Client: Which surface of the target does this nanobody cover?

Consultant: A mostly helical patch, with a short stretch of loop, on a TetR family transcriptional regulator from Bacteroidota. Every structure and outcome here is a computed prediction, with no experimental measurement behind it.

Client: The target sequence, possibly a single domain, is: MARAKSFEQSEILVKAMELFWRKGYHATSVQDLVGHLGINRASLYHAFNGKEDLFFQAFDNYRKINKSVIMEALYSQPNTKDGIRNLFEAALKERQDRKGCFSVNLTAALMPGDERLQEALRDNQKAFEKIFFDYLKSGEVMGEFPRGKDLRAIASLLYTLYNGVQVISKIETAPSRQLAAVEQVLEFLEVE

The starting nanobody is: EVQLLESGGGEVQPGGSLRLSCAASGFTSGIVPESWYRQAPGKQREWVSVIFNSGRTFYAESVKGRFTISRDNAKNTLYLQMSSLRAEDTAVYYCAKLYIFGDEWFAYWGQGTLVTVKP

Here is the predicted structure of the unmutated complex.
């Protein structure tokens, strides 16, 4: 019976990701995991090597899923400015579940001594900034805006703004000011 | 060396169909999706369609329901099936692929293939 659930590890990772997203790492107990995942404590340790390693496997799973979501938001639009606009509009949509962004929530709740988590979040930041940089570079190559902009700096700016928007979206009901801030970054791309 | 070669263009009647191919050669890596673009005479190049590694697809509104993008990973070939063609679809069609080697970025374009829809 426990061996059959081992073959469904990807489903277990999604369930673990959802629980950690809702409760956070520190507030989620091993008993919470056992109950939520439908596996026993021995299977948790055998398949995933305990709570901490399960969390980081779930976080890696989140990163893959979230990367796909971000890539689709950006690249499903006719041009770079529309893609960036689309991504930030999605981040600012009113949310009934109030879940926020998992990586942003973990960053905001980071505690002293959470060094493995800090490194994982730093790696996630580098990957996310690379997504913005790659996307901006594609727009530059396509001739959508003047060449010579510091695209690495603009990618870092967009990442910082994205974090801010994800935090603010938890309390913001009328996001027009945050969207206007995004428009200022987009106008900077066009300045010679 | 990465190269992209489009083919399958030609002249068709309104309402006709064509299938464009984009054969890629060389090492391919990265996760940037593969796309089709087109450029009509006197107009800027515009996005047509994209396919993601997940298999999800997206289309410009002007072609949605008429064009289908697909990929054959074994042949390293990107396709655009075009049906219900209109005069407004007349353009040179390009496939585009972003290639990452180390930290270096390369955008690769094919030479384009002309699609002409007769009035």
């Amino acid at each position: 019976m426990a061996r059959a659930k081992s073959f469904e590890q990807s489903e277990i990772l999604v369930k673990a990701m959802e629980l950690f997203w809702r409760k956070g790492y520190h507030a989620t107990s091993v008993q919470d995991l056992v109950g939520h995942l439908g596996i026993n404590r021995a299977s948790l340790y055998h398949a995933f090597n305990g709570k901490e390693d399960l969390f980081f496997q779930a976080f890696d799973n989140y990163r893959k899923i979230n990367k796909s979501v971000i890539m689709e938001a950006l690249y499903s639009q006719p041009n770079t400015k529309d893609g960036i606009r689309n991504l930030f509009e999605a981040a600012l949509k009113e949310r009934q579940d109030r879940k926020g962004c998992f990586s942003v929530n973990l960053t905001a709740a980071l505690m002293p001594g959470d060094e493995r988590l800090q490194e994982a979040l730093r790696d996630n930041q580098k990957a996310f900034e690379k997504i913005f940089f790659d996307y901006l570079k594609s727009g530059e190559v396509m001739g959508e805006f003047p060449r010579g902009k510091d695209l690495r700096a603009i990618a870092s700016l967009l990442y910082t703004l994205y974090n801010g928007v994800q935090v603010i979206s938890k309390i913001e009901t009328a996001p027009s000011r945050q969207l206007a801030a995004v428009e200022q970054v987009l106008e900077f791309l066009e300045v010679e | 060396e990465v190269q992209l070669l489009e083919s399958g263009g030609g002249e068709v009647q309104p309402g006709g169909s064509l299938r464009l191919s984009c054969a890629a050669s060389g090492f391919t890596s990265g996760i940037v999706p593969e796309s089709w673009y087109r450029q009509a005479p006197g107009k800027q190049r515009e996005w047509v369609s994209v396919i993601f590694n997940s298999g999800r697809t997206f289309y410009a509104e002007s072609v949605k329901g008429r064009f289908t993008i697909s990929r054959d990973n074994a042949k390293n070939t990107l396709y655009l099936q075009m049906s219900s063609l209109r005069a407004e679809d007349t353009a040179v069609y390009y496939c585009a692929k972003l290639y990452i080697f180390g930290d270096e970025w390369f955008a690769y374009w094919g030479q384009g293939t002309l699609v002409t829809v007769k009035p």

Where do they meet?

Consultant: Numbering each chain sequentially, without an antibody scheme, the binder's CDR1 and CDR2 cover target Met71, Glu72 and Tyr75, while CDR3 reaches target Asp134, Lys137 and Val141. The framework meets target Ser76, Pro78 and Met142.

Client: What happens with binder Phe52 to Asn and Phe58 to His?

Consultant: That design ranks worse, so the start remains the incumbent, our best so far. These CDR2 rings together cover target Met71, Glu72, Tyr75 and Ser76. Polar replacements probably cover them poorly, though no reliable pose emerges to show it.

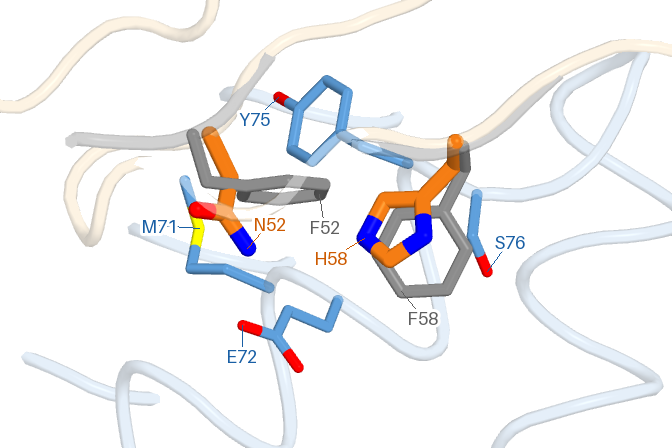
Phe52 to Asn and Phe58 to His are overlaid near target Met71, Glu72, Tyr75 and Ser76, with old side chains gray, new ones orange and target residues blue. The close-ups each come from a single predicted structure, whose polar contacts are dashed; the discussion ignores those that don't recur across predictions.

Client: And Val32 to Trp in CDR1?

Consultant: It ranks about level, and the incumbent stays. The side chain trades target Tyr75 for Met71, while binder Ser54 and the Gly102 backbone gain hydrogen bonds to target Glu72 and Lys130, without evident benefit.

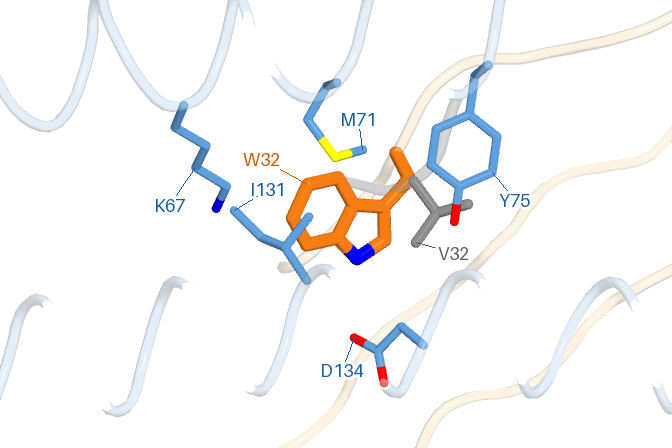
Val32 to Trp appears beside target Met71 and Tyr75.

Client: What about Pro33 to Val with Trp105 to Arg?

Consultant: The calculation disfavors it. In the incumbent, Pro33 touches target Tyr75, and Trp105 lies against target Asp134 and Lys137. Arginine might sit poorly beside that lysine, but the new placement is uncertain and either substitution could be responsible.

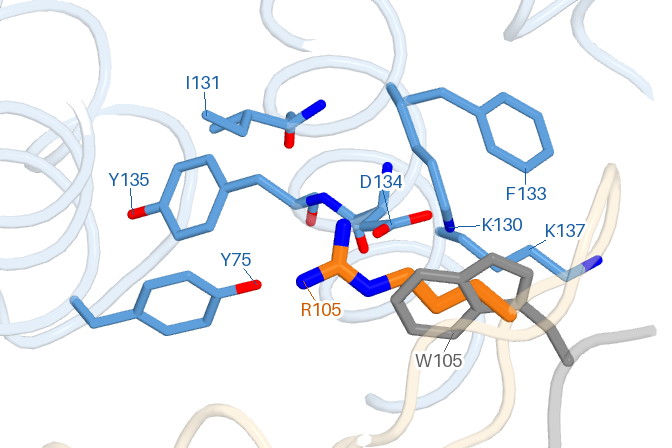
Trp105 to Arg is overlaid near target Asp134 and Lys137.

Client: Ile31 to Asn with Ser54 to Asn?

Consultant: This pair comes out behind in the prediction. The original residues only graze target Met71 and Glu72, respectively, and the variant has no dependable pose, so the contacts leave this unexplained.

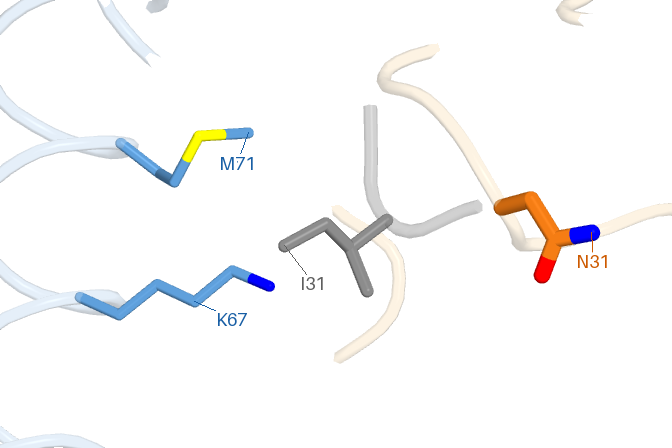
Ile31 to Asn is shown with target Lys67 and Met71.

Client: How does Pro33 to Tyr fare?

Consultant: It ranks far better and becomes the incumbent. Where proline touches target Tyr75, tyrosine reaches Ser138 and Met142, and the pose shifts. Binder Trp47 gains target Tyr75 and a backbone hydrogen bond with Pro78, although binder Arg56 loses its salt bridge to Glu72. The larger ring plausibly fills space beside the methionine and seats the binder better.

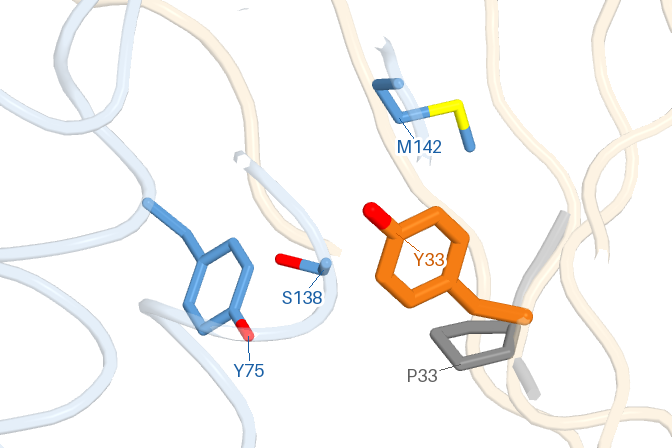
Pro33 to Tyr is shown in the new pose with target Tyr75, Ser138 and Met142.

Client: From there, Tyr33 to Arg with Phe52 to Leu?

Consultant: That is predicted to bind worse. Position 33 exchanges packing on target Ser138 and Met142 for a salt bridge with Glu144, and position 52 leaves target Met71 and Tyr75 for Ser76. Backbone hydrogen bonds to target Ser76 and Pro78 also disappear, and the new charge pair apparently cannot compensate.

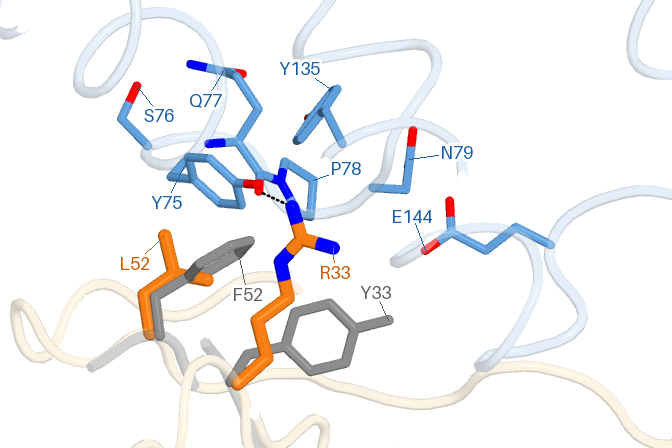
Tyr33 to Arg and Phe52 to Leu appear with target Tyr75, Ser76 and Glu144.

Client: Ser35 to Val with Leu98 to Tyr?

Consultant: The design ranks far worse. Binder Ser35 only brushes target Met142, while Leu98 nestles against Ser138, Val141 and Met142. Extra bulk may crowd this spot, though there is no trustworthy pose to confirm that.

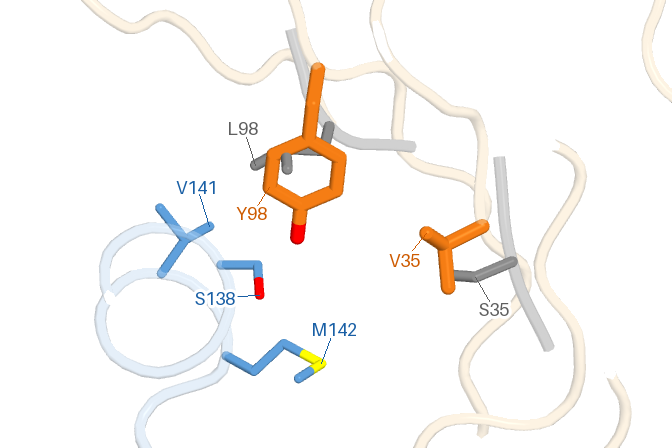
Ser35 to Val and Leu98 to Tyr are drawn with target Ser138, Val141 and Met142.

Client: And Ala96 to Glu with Phe106 to Leu, in CDR3?

Consultant: The calculation strongly disfavors them and cannot place the binder confidently. Ala96 sits against target Met142, and Phe106 skims target Val141. Burying a charge beside methionine is a plausible cost, but the glutamate's effect is not isolated.

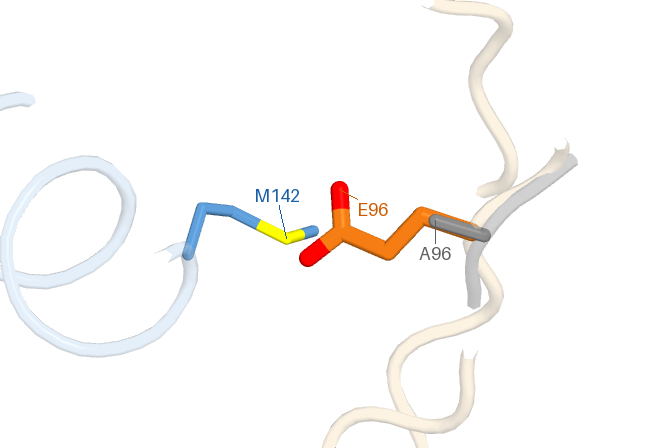
Ala96 to Glu is overlaid beside target Met142.

Client: What does Trp105 to Met do?

Consultant: It comes out far behind in the prediction, with no settled pose. In this incumbent, the broad ring lying on target Asp134 and Lys137 seems to provide support that a flexible chain cannot.

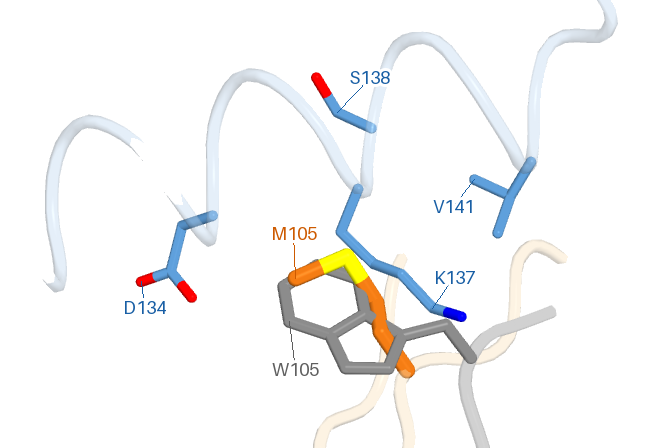
Trp105 to Met appears with target Asp134, Lys137, Ser138 and Val141.

Client: Tyr33 to Gly with Phe52 to Leu?

Consultant: This ranks worse. Glycine gives up the contacts with target Ser138 and Met142, and leucine keeps target Tyr75 but loses Met71. Binder Arg56 regains its salt bridge to Glu72, apparently too little to offset the lost packing.

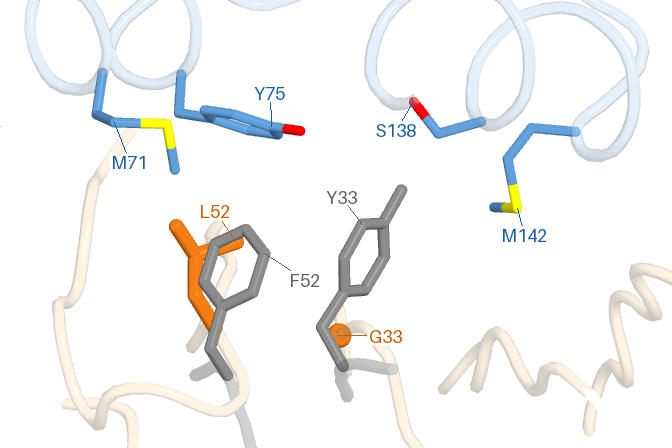
Tyr33 to Gly and Phe52 to Leu are shown with target Met71, Tyr75, Ser138 and Met142.

Client: Phe52 to Leu with Trp105 to Met?

Consultant: Together they are predicted to bind better, and both enter the incumbent. Leu52 rests on target Tyr75, and Met105 lies along target Lys137, Ser138 and Val141. Binder Tyr33 trades Met142 for Tyr75, while binder Arg56 bonds to the Ser68 backbone and pairs with Glu72. Since Met105 alone ranks far worse, the smaller residue at 52 may allow a seating that suits it.

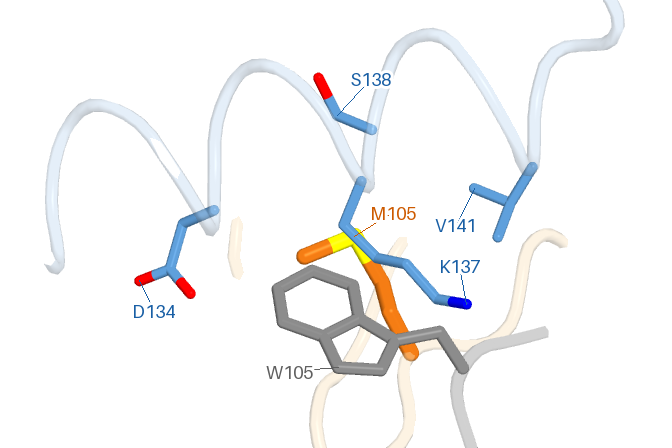
Trp105 to Met is drawn against target Asp134, Lys137, Ser138 and Val141.

Client: What about Tyr33 to Arg alone on that design?

Consultant: It ranks far worse. Arginine leaves target Tyr75 and Ser138 for hydrogen bonds with Tyr135 and the Gln77 backbone, plus a salt bridge with Glu144. The pose shifts, pulling binder Leu52 off target Tyr75 and binder Trp47 off Ser76 and Gln77. The polar gains seem to cost more valuable packing.

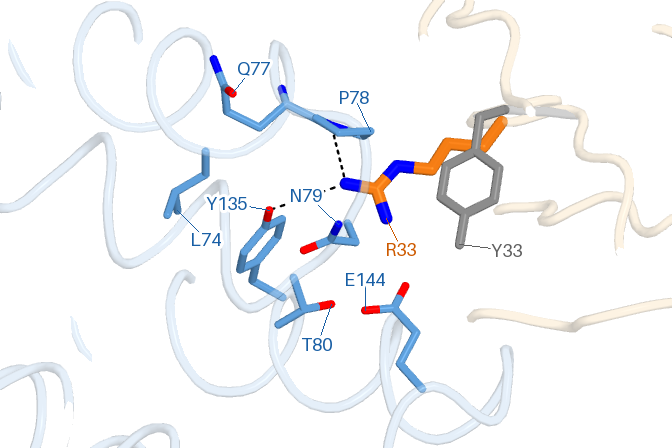
Tyr33 to Arg is shown in the new pose with target Gln77, Asn79, Tyr135 and Glu144.

Client: Tyr33 to His with Arg56 to Gly?

Consultant: The prediction is essentially unchanged, so the incumbent stays. Histidine keeps a ring on target Tyr75, though not Ser138, while glycine drops the bonds to target Ser68 and Glu72. That suggests the Arg56 contacts are dispensable here.

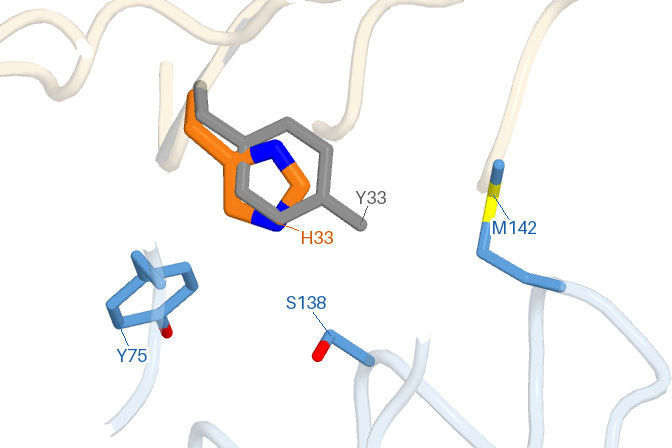
Tyr33 to His appears beside target Tyr75, Ser138 and Met142.

Client: And Tyr33 to Gly with Arg56 to Ser?

Consultant: That one is disfavored by the calculation. Neither new residue keeps a lasting hold on the target, and binder Leu98 loses target Val141. Since the previous design tolerates losing Arg56, the missing ring is the likelier cause.

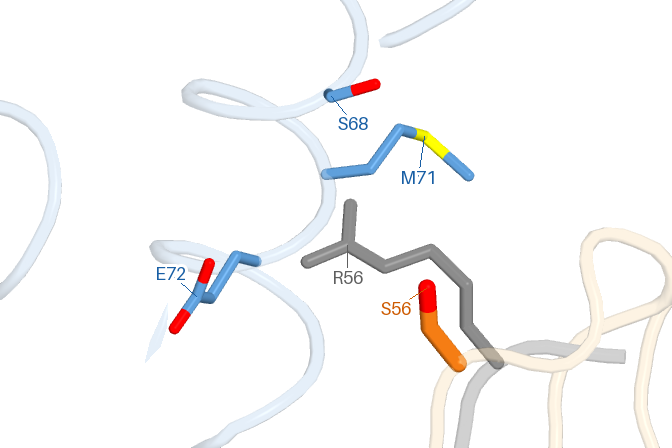
Arg56 to Ser is shown with target Ser68, Met71 and Glu72.

Client: Tyr33 to Gly with Glu34 to Met?

Consultant: It is predicted to bind far worse. Position 33 again loses target Tyr75 and Ser138, and binder Arg56 loses its hydrogen bonds to Ser68. Neither residue at 34 consistently touches the target, so contacts do not explain its share.

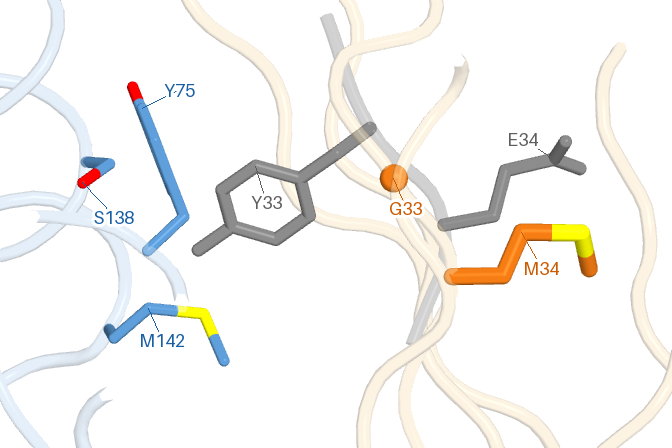
Tyr33 to Gly and Glu34 to Met appear with target Tyr75, Ser138 and Met142.

Client: Val32 to Leu with Leu98 to Val?

Consultant: This comes out ahead in the prediction and becomes the incumbent. Leu32 lightly reaches target Tyr75, Asp134 and Ser138, where Val32 has no regular partner. Val98 keeps only target Met142, which binder Ala107 now also touches. A shorter side chain may let CDR3 settle closer, but neither substitution can be credited alone.

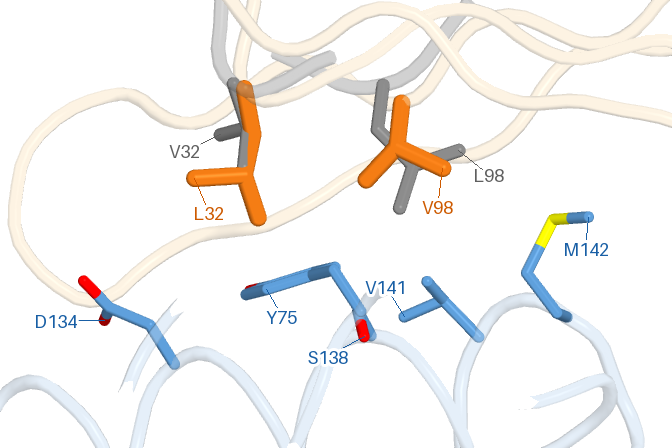
Val32 to Leu and Leu98 to Val are drawn with target Tyr75, Asp134, Ser138, Val141 and Met142.

Client: Which design is best overall?

Consultant: That one, which ranks far better than the start and has a confidently predicted interface. It carries Leu32, Tyr33, Leu52, Val98 and Met105: EVQLLESGGGEVQPGGSLRLSCAASGFTSGILYESWYRQAPGKQREWVSVILNSGRTFYAESVKGRFTISRDNAKNTLYLQMSSLRAEDTAVYYCAKVYIFGDEMFAYWGQGTLVTVKP

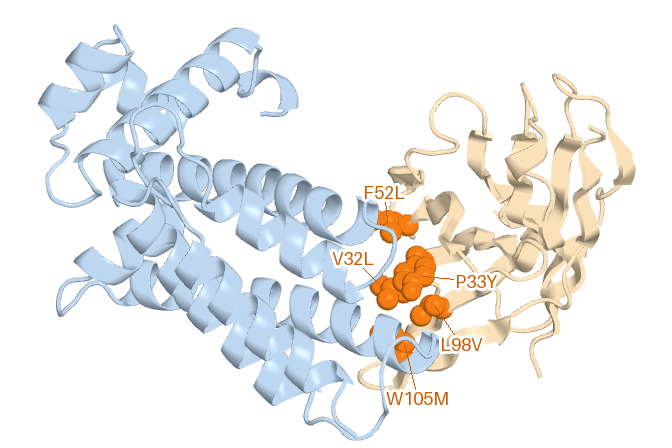
The whole complex shows the target in pale blue and the binder in pale orange, with side chains changed from the start as orange spheres.

Client: So what does this target want from a binder?

Consultant: The predictions favor close packing around target Tyr75 and Met142. Binder position 33 prefers an aromatic ring, tyrosine or perhaps histidine, joining Leu52 and Phe58 around Tyr75. Target Met142 suits the binder's compact, nonpolar Ala96, Val98 and Ala107, alongside framework Tyr37 and Trp109. Binder Trp47 covers target Ser76 through Pro78, and methionine at binder 105 is favored only with Leu52.

Designs fare worse with arginine or glycine at 33, polar residues at both 52 and 58, or added bulk or charge near Met142, although much of that evidence comes from paired substitutions. The predictions do not favor giving up packing to gain a salt bridge.